Researcher: A tryptophan sits among arginines on a helix of our target, a diguanylate cyclase from Thalassovita, and the binder is a nanobody facing that helix.

The target sequence is: MNTQDMRAELNDALGRHAAWKIRLREAAISKETDLPVDMIKRDDCCKFGKWLQALPAETRNSTEAQTVQDLHAKFHSVAGNVAEQIAAGQIDGALAALDGQVYKTSSDSLARAVTHWRTSLHR

The starting nanobody is: EVQLVESGGGLVQAGGSLRLSCAASGFTISKYLATWYRQAPGKEREWVAAIISEVSIDYADSVKGRFTISRDNSKNTVYLQMNSLKPEDTAVYYCNVDHKYSIGNEESYWGQGTQVTVSS

The two are predicted to dock like this:
Amino acid sequence: MNTQDMRAELNDALGRHAAWKIRLREAAISKETDLPVDMIKRDDCCKFGKWLQALPAETRNSTEAQTVQDLHAKFHSVAGNVAEQIAAGQIDGALAALDGQVYKTSSDSLARAVTHWRTSLHR
Amino acid sequence: EVQLVESGGGLVQAGGSLRLSCAASGFTISKYLATWYRQAPGKEREWVAAIISEVSIDYADSVKGRFTISRDNSKNTVYLQMNSLKPEDTAVYYCNVDHKYSIGNEESYWGQGTQVTVSS
């Protein structure tokens, strides 16, 4: 996999993971009953998670890749917890969590780590 | 068959306004997440604004207060109203749709893009 292809995957991941906040907010507002909570919680069901698992060991073991993998898993745990609250009918709690510091920190940390990794690939 | 066609780009002076359209055919756009992205020459693609419903809308900080995303379900079209345009807004603007509650395990769908050029 060349550097340009890796940059494209990292860019796609930024957009797709940024979209989770608006998706979860809409699910809460609409009281969605069919959210795939267990899949949202996992870091290996999305395209980016599958891509990370498929990387060659040398690339996967880099400091940048390891940081992104860890923060990606933490983000999915936080987003999945919100989805779990929605599925349980705890709508006010879910909306508060989406606007809370835990969600913001997990989302921002992942975005910074992905952006950092992308920058390190410019060479 | 899914089609997205962006329109409304053009050349405008700084401080001006443009309204971009993303017309969908082959599916009902209100059942999807619709997102505007932009890409300037030599830069990475940038997320700009997204809409799922009239109450579920989000903006990038760089455009907040200047850009408004909206949707007209009767025309199956998503809009991006761009006000107070700056030369830094110059880019090709792309419309993207994805399943409303997708876990990100499938490719999303893209339009062809429309050029916006803001002169100083």
């Amino acid at each position: 996999m060349n550097t340009q292809d890796m940059r494209a995957e990292l860019n796609d991941a930024l957009g797709r993971h940024a979209a989770w906040k608006i998706r979860l907010r809409e699910a809460a507002i609409s009281k969605e009953t069919d959210l795939p909570v267990d899949m949202i919680k996992r870091d290996d069901c999305c395209k980016f998670g599958k891509w990370l698992q498929a990387l060659p060991a040398e690339t996967r073991n880099s400091t940048e890749a390891q940081t992104v993998q860890d923060l990606h898993a933490k983000f999915h745990s936080v987003a999945g917890n919100v989805a779990e609250q929605i599925a349980a009918g705890q709508i006010d709690g879910a909306l508060a969590a989406l606007d809370g510091q835990v969600y913001k920190t997990s989302s921002d940390s992942l975005a910074r780590a992905v952006t950092h990794w992308r920058t390190s690939l410019h060479r | 068959e899914v089609q997205l066609v962006e329109s409304g780009g053009g050349l405008v002076q700084a401080g001006g306004s443009l309204r971009l359209s993303c017309a969908a055919s082959g599916f009902t756009i209100s059942k999807y997440l619709a997102t505007w992205y932009r890409q300037a020459p030599g830069k990475e693609r940038e997320w700009v604004a997204a809409i799922i419903s009239e109450v579920s809308i989000d903006y990038a900080d760089s455009v907040k207060g200047r850009f408004t995303i909206s949707r007209d379900n009767s025309k199956n079209t998503v809009y991006l109203q761009m006000n107070s345009l700056k030369p830094e807004d110059t880019a090709v603007y792309y419309c993207n749709v994805d399943h409303k509650y997708s876990i990100g395990n499938e490719e999303s769908y893209w339009g062809q893009g429309t050029q916006v050029t803001v002169s100083s």

Numbering runs sequentially along each chain, with no antibody scheme. How do the two meet?

Modeller: Every structure and outcome here is a computed prediction, and none is a measurement. The tryptophan is target W20, which binder I103 in CDR3 touches. Nearby, binder D98 pairs with target R16 and R23, and binder Y101 rests on target A27, E32 and L35. CDR2 covers target I22 and E26. This design is the current lead.

Researcher: My colleague thinks E106S with S108N, both in CDR3, binds more poorly than the current lead. Is that the prediction?

Modeller: No, predicted binding is comparable, so the lead stays. Binder E106 has a backbone hydrogen bond to target R16, whereas serine makes no steady contact. Position 108 only grazes that arginine either way. The glutamate seems dispensable in this design.

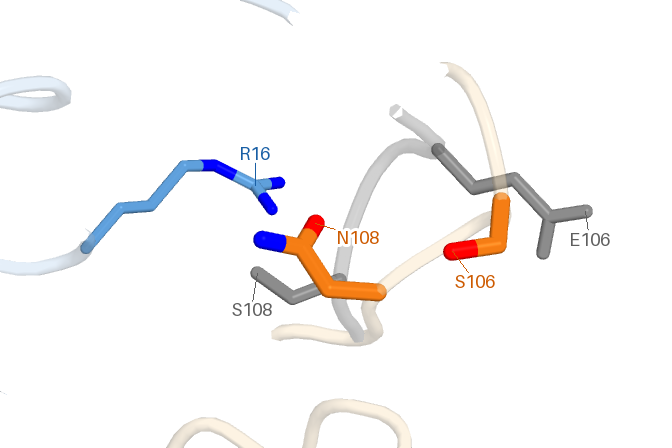
E106S and S108N near target R16, with old side chains gray, new ones orange and target residues blue. Each close-up shows one of several predicted models, with close polar atoms joined by dashes; the discussion ignores those that don't recur across predictions.

Researcher: Is the mutant with L33D, I57L, Y101W and G104A worse at binding?

Modeller: Yes, it is predicted to be far worse and is dropped. No reliable binding arrangement emerges, so new contacts can't be described. In the lead, binder L33 in CDR1 lies against target I22, and Y101 fits against target A27 and L35. A charge beside the isoleucine or a bulkier ring could be costly, but the mutations can't be separated.

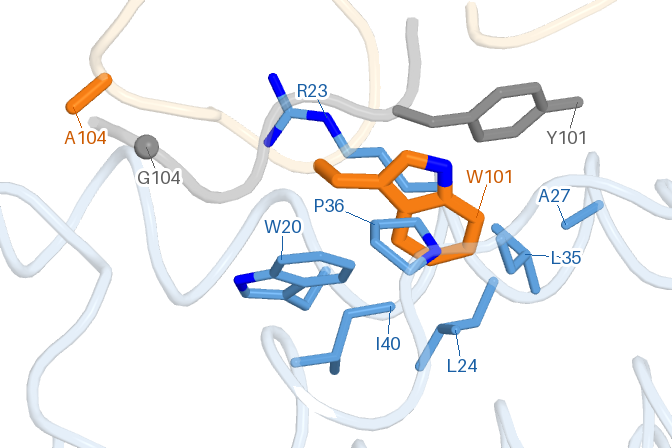
Y101W and G104A laid onto the earlier pose, near target W20, R23, A27 and L35.

Researcher: Could I103M with G104L weaken the interaction?

Modeller: Yes, it likely weakens it, and the lead stands. Binder I103 touches target W20, M39 and C45, while methionine touches W20 and I40. Leucine takes over M39 and C45, but the glycine's backbone hydrogen bond with target K47 goes. The patch is hydrophobic, yet this larger pair may fit it less well.

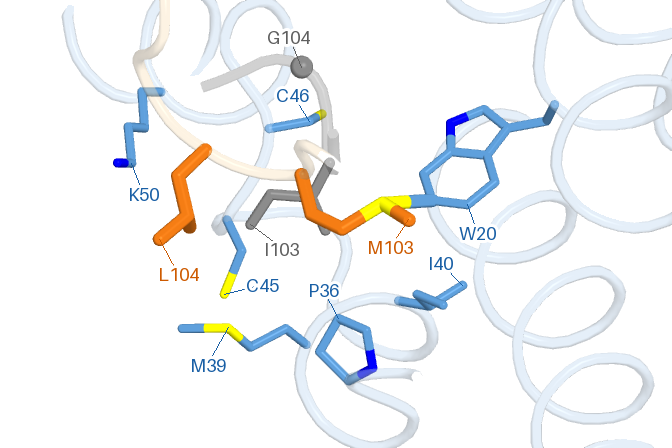
I103M and G104L among target W20, M39, I40 and C45.

Researcher: Does S56N, in CDR2, strengthen binding?

Modeller: No, predicted binding stays about the same, so it isn't kept. Asparagine preserves the serine's hydrogen bond to target E26, adds one to the backbone of target I22 and reaches target R25. Meanwhile binder V55 leaves target I29, and binder Y101 leaves target E32 and L35. The gains and losses may cancel.

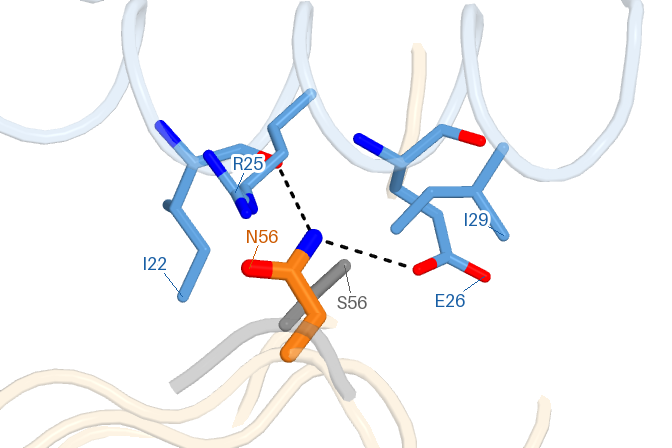
S56N beside target I22, R25 and E26.

Researcher: Which better describes K100E in CDR3, a stronger binder than the current lead or a weaker one?

Modeller: A far weaker one, by prediction, and it is discarded. Position 100 hydrogen bonds to target R23 through its backbone with either residue, although the neighbouring bond from binder H99 is lost. Target E26 is nearby, so reversing the charge may bring repulsion. That is an inference, since the lysine forms no salt bridge there.

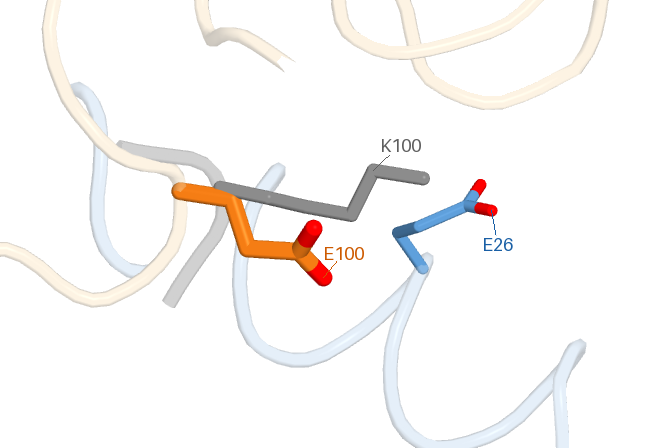
K100E with target E26.

Researcher: Is E106T worse at binding the target?

Modeller: No, it is modelled as equivalent, and the lead is unchanged. Threonine loses the backbone hydrogen bond to target R16 and just brushes it, while binder Y101 gains a bond to the backbone of target A27. As with serine, a small polar residue appears acceptable here.

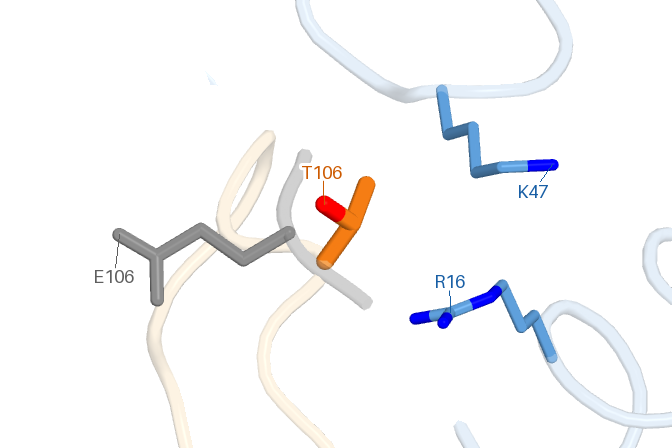
E106T near target R16 and K47.

Researcher: My colleague expects S102N with E106W, both in CDR3, to bind more poorly. What is your view?

Modeller: The prediction agrees with your colleague, so we leave it behind. Binder S102 hardly reaches the target, whereas asparagine hydrogen bonds to target R16 and lies against W20 and R23. The new tryptophan gives up the backbone bond to R16 and finds little to cover. Its bulk or crowding at 102 could be responsible. Added contacts evidently don't guarantee a better design.

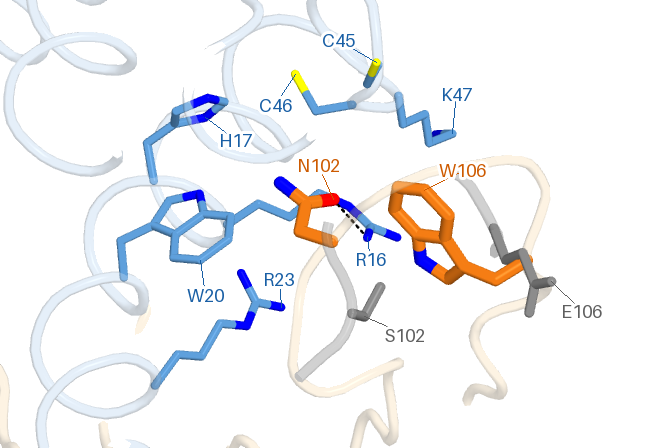
S102N and E106W near target R16, W20 and R23.

Researcher: Is the CDR2 mutant with I52T and S53R worse at binding?

Modeller: Yes, far worse in the prediction, and it is rejected. The model can't place it confidently on the target. In the lead, binder I52 nestles against target I22, R23 and E26, and binder S53 hydrogen bonds to E26. Threonine offers less nonpolar surface, and arginine may be too long despite its complementary charge. Either could be the cause.

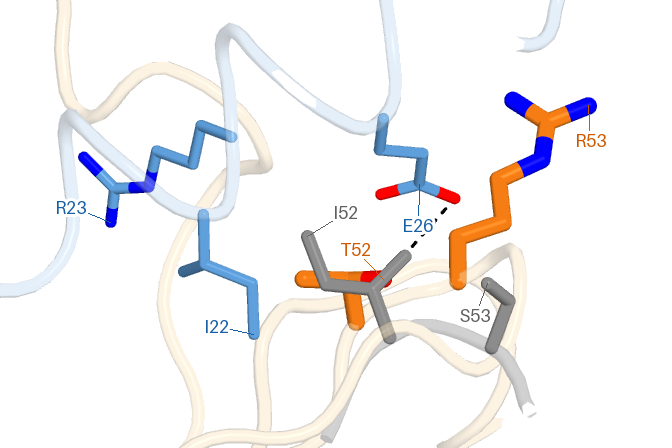
I52T and S53R facing target I22, R23 and E26.

Researcher: Could I103P weaken the interaction?

Modeller: Unlikely; it is predicted to strengthen it, and this mutant becomes the current lead. Proline keeps the isoleucine's contacts with target W20 and M39 and trades C45 for I40 and C46. Binder E106 gains a salt bridge with target K50, while the backbone bonds to target K47 and R16 disappear. The compact ring plausibly suits this hydrophobic patch and steadies the loop.

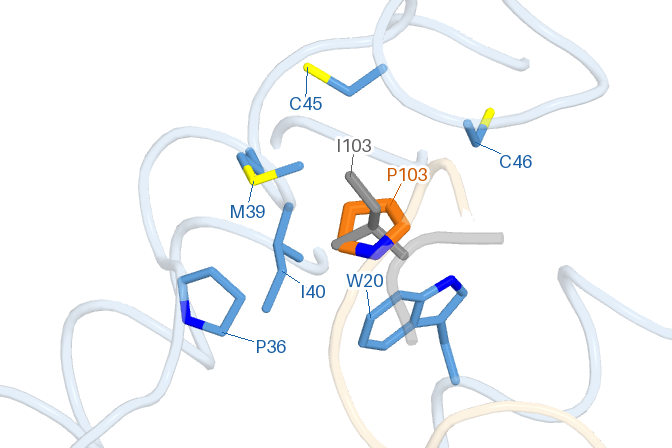
I103P against target W20, M39, I40 and C46.

Researcher: Does combining S56N, D58A, H99P and G104T strengthen binding?

Modeller: Yes, predicted binding improves, and all four carry into the new lead. In CDR2, N56 keeps the bond to target E26 and adds contact with I22 and R25. Binder A58 settles on target I22, which the aspartate only skimmed, and a methyl group suits that nonpolar neighbour. In CDR3, P99 retains the backbone bond to target R23, and binder S102 gains one, although D98 loses its salt bridge there. Binder T104, like the glycine, makes only light contact. S56N alone was neutral earlier, but no single mutation can be credited.

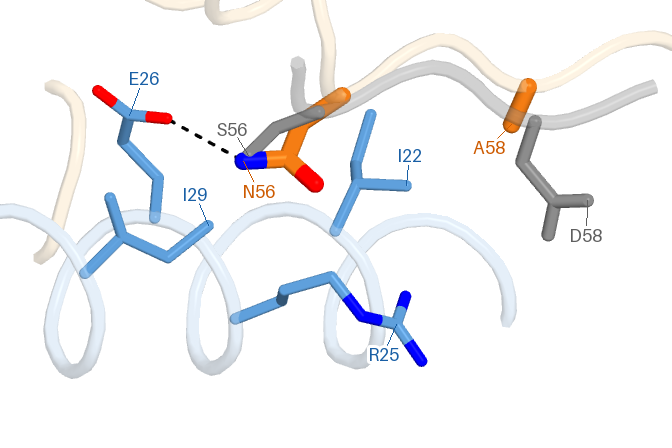
S56N and D58A near target I22, R25 and E26.

Researcher: Is D98E, in CDR3, a stronger binder than the current lead or a weaker one?

Modeller: Neither; it is expected to bind equivalently, so the aspartate stays. Both acids form a salt bridge with target R16, whose flexible side chain can probably accommodate the extra length.

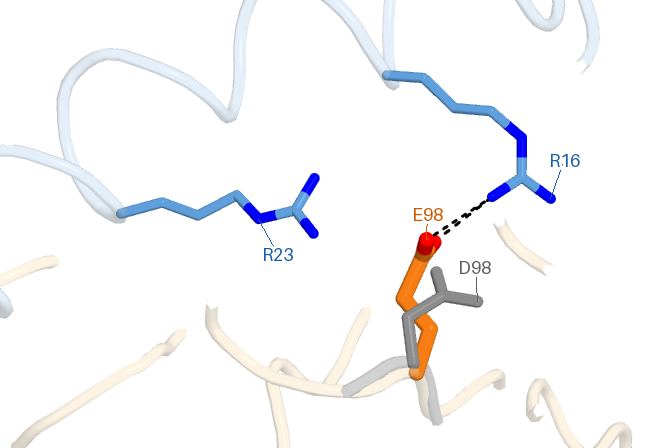
D98E near target R16 and R23.

Researcher: Is the mutant with A58D, D98Y, Y101N and N105Q worse at binding the target?

Modeller: Yes, it is predicted to be much worse, and none of these is kept. Binder position 58 loosens its hold on target I22, and tyrosine at 98 can't form the salt bridge with target R16. Asparagine at 101 abandons nearly all the surface the ring covers, from target R23 to L35. Glutamine at 105 moves from target K47 to hydrogen bond with R16, apparently too little compensation. How the losses share the blame is unknown.

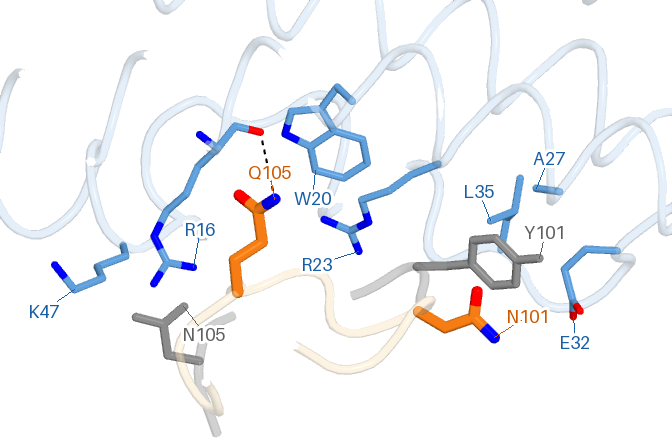
Y101N and N105Q with target R16, R23, A27, L35 and K47.

Researcher: My colleague suspects S53G with S102G binds more poorly. Does the model agree?

Modeller: Yes, predicted binding is weaker, so both serines remain. Glycine at 53 lacks the hydroxyl that bonds to target E26, while glycine at 102 keeps the backbone bond to target R23. The missing hydroxyl is the visible loss, though glycines could also make the loops floppier.

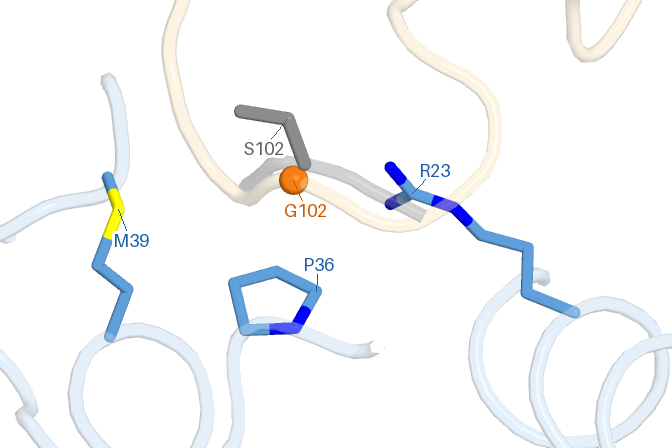
S102G near target R23, P36 and M39.

Researcher: Is A34M in CDR1 with I57T in CDR2 worse at binding?

Modeller: No, it is predicted to be better and becomes the current lead. Position 34 has no steady target contact before or after, and 57 only grazes target I22, so their own contacts don't explain it. The effect may be indirect: binder P103 adds target C45, and binder E106 gains contact with target R16 and a salt bridge with R23.

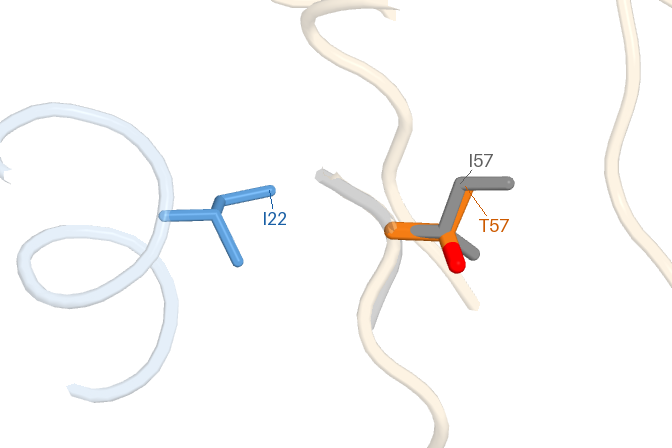
I57T beside target I22.

Researcher: Could N56D weaken the interaction?

Modeller: Unlikely; predicted binding stays similar, and the asparagine is retained. Aspartate gains a salt bridge with target R25, but replaces the hydrogen bond to target E26 with like charges close together. Attraction and repulsion probably offset each other.

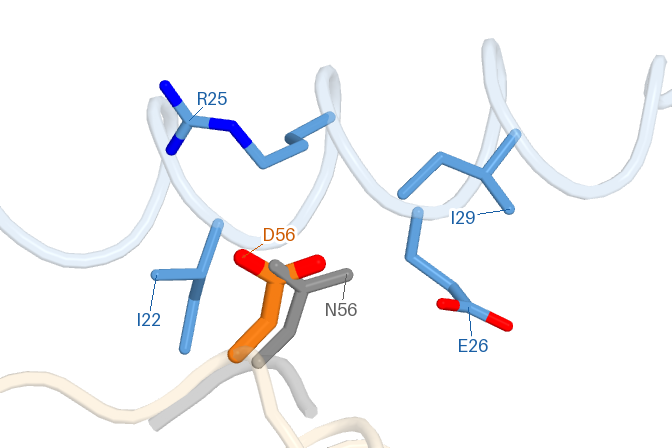
N56D near target R25 and E26.

Researcher: Which design comes out best overall?

Modeller: The one carrying A34M, S56N, I57T, D58A, H99P, I103P and G104T. It has a confidently modelled interface and is predicted to bind far better than the start.

Its sequence is: EVQLVESGGGLVQAGGSLRLSCAASGFTISKYLMTWYRQAPGKEREWVAAIISEVNTAYADSVKGRFTISRDNSKNTVYLQMNSLKPEDTAVYYCNVDPKYSPTNEESYWGQGTQVTVSS

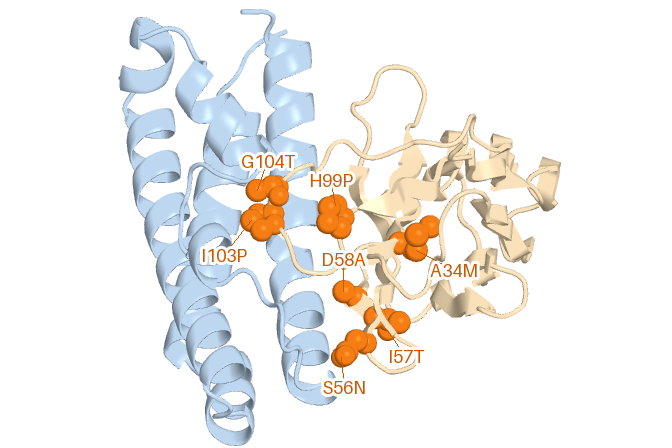
The whole final complex, with the target pale blue, the binder pale orange and side chains that differ from the start as orange spheres.

Researcher: What does this target want from a binder?

Modeller: The predictions favor a compact hydrophobic residue at binder 103, with proline the best tried, against target W20, M39, I40 and the cysteines. The best design also keeps tyrosine at 101 across target A27 and L35, and nonpolar I52 and A58 on target I22, although support for these comes from combined mutations.

Among polar contacts, target R16 takes an acid of either length at binder 98, and target R23 is held largely by the CDR3 backbone at 99, 100 and 102. Target E26 suits small hydrogen bond donors at binder 53 and 56, and an acid at 56 brings no net gain.

The clearest thing to avoid is glutamate in place of binder K100. The predictions also disfavor combinations that shrink I52, replace S53 or Y101, or put bulky side chains at 104 or 106.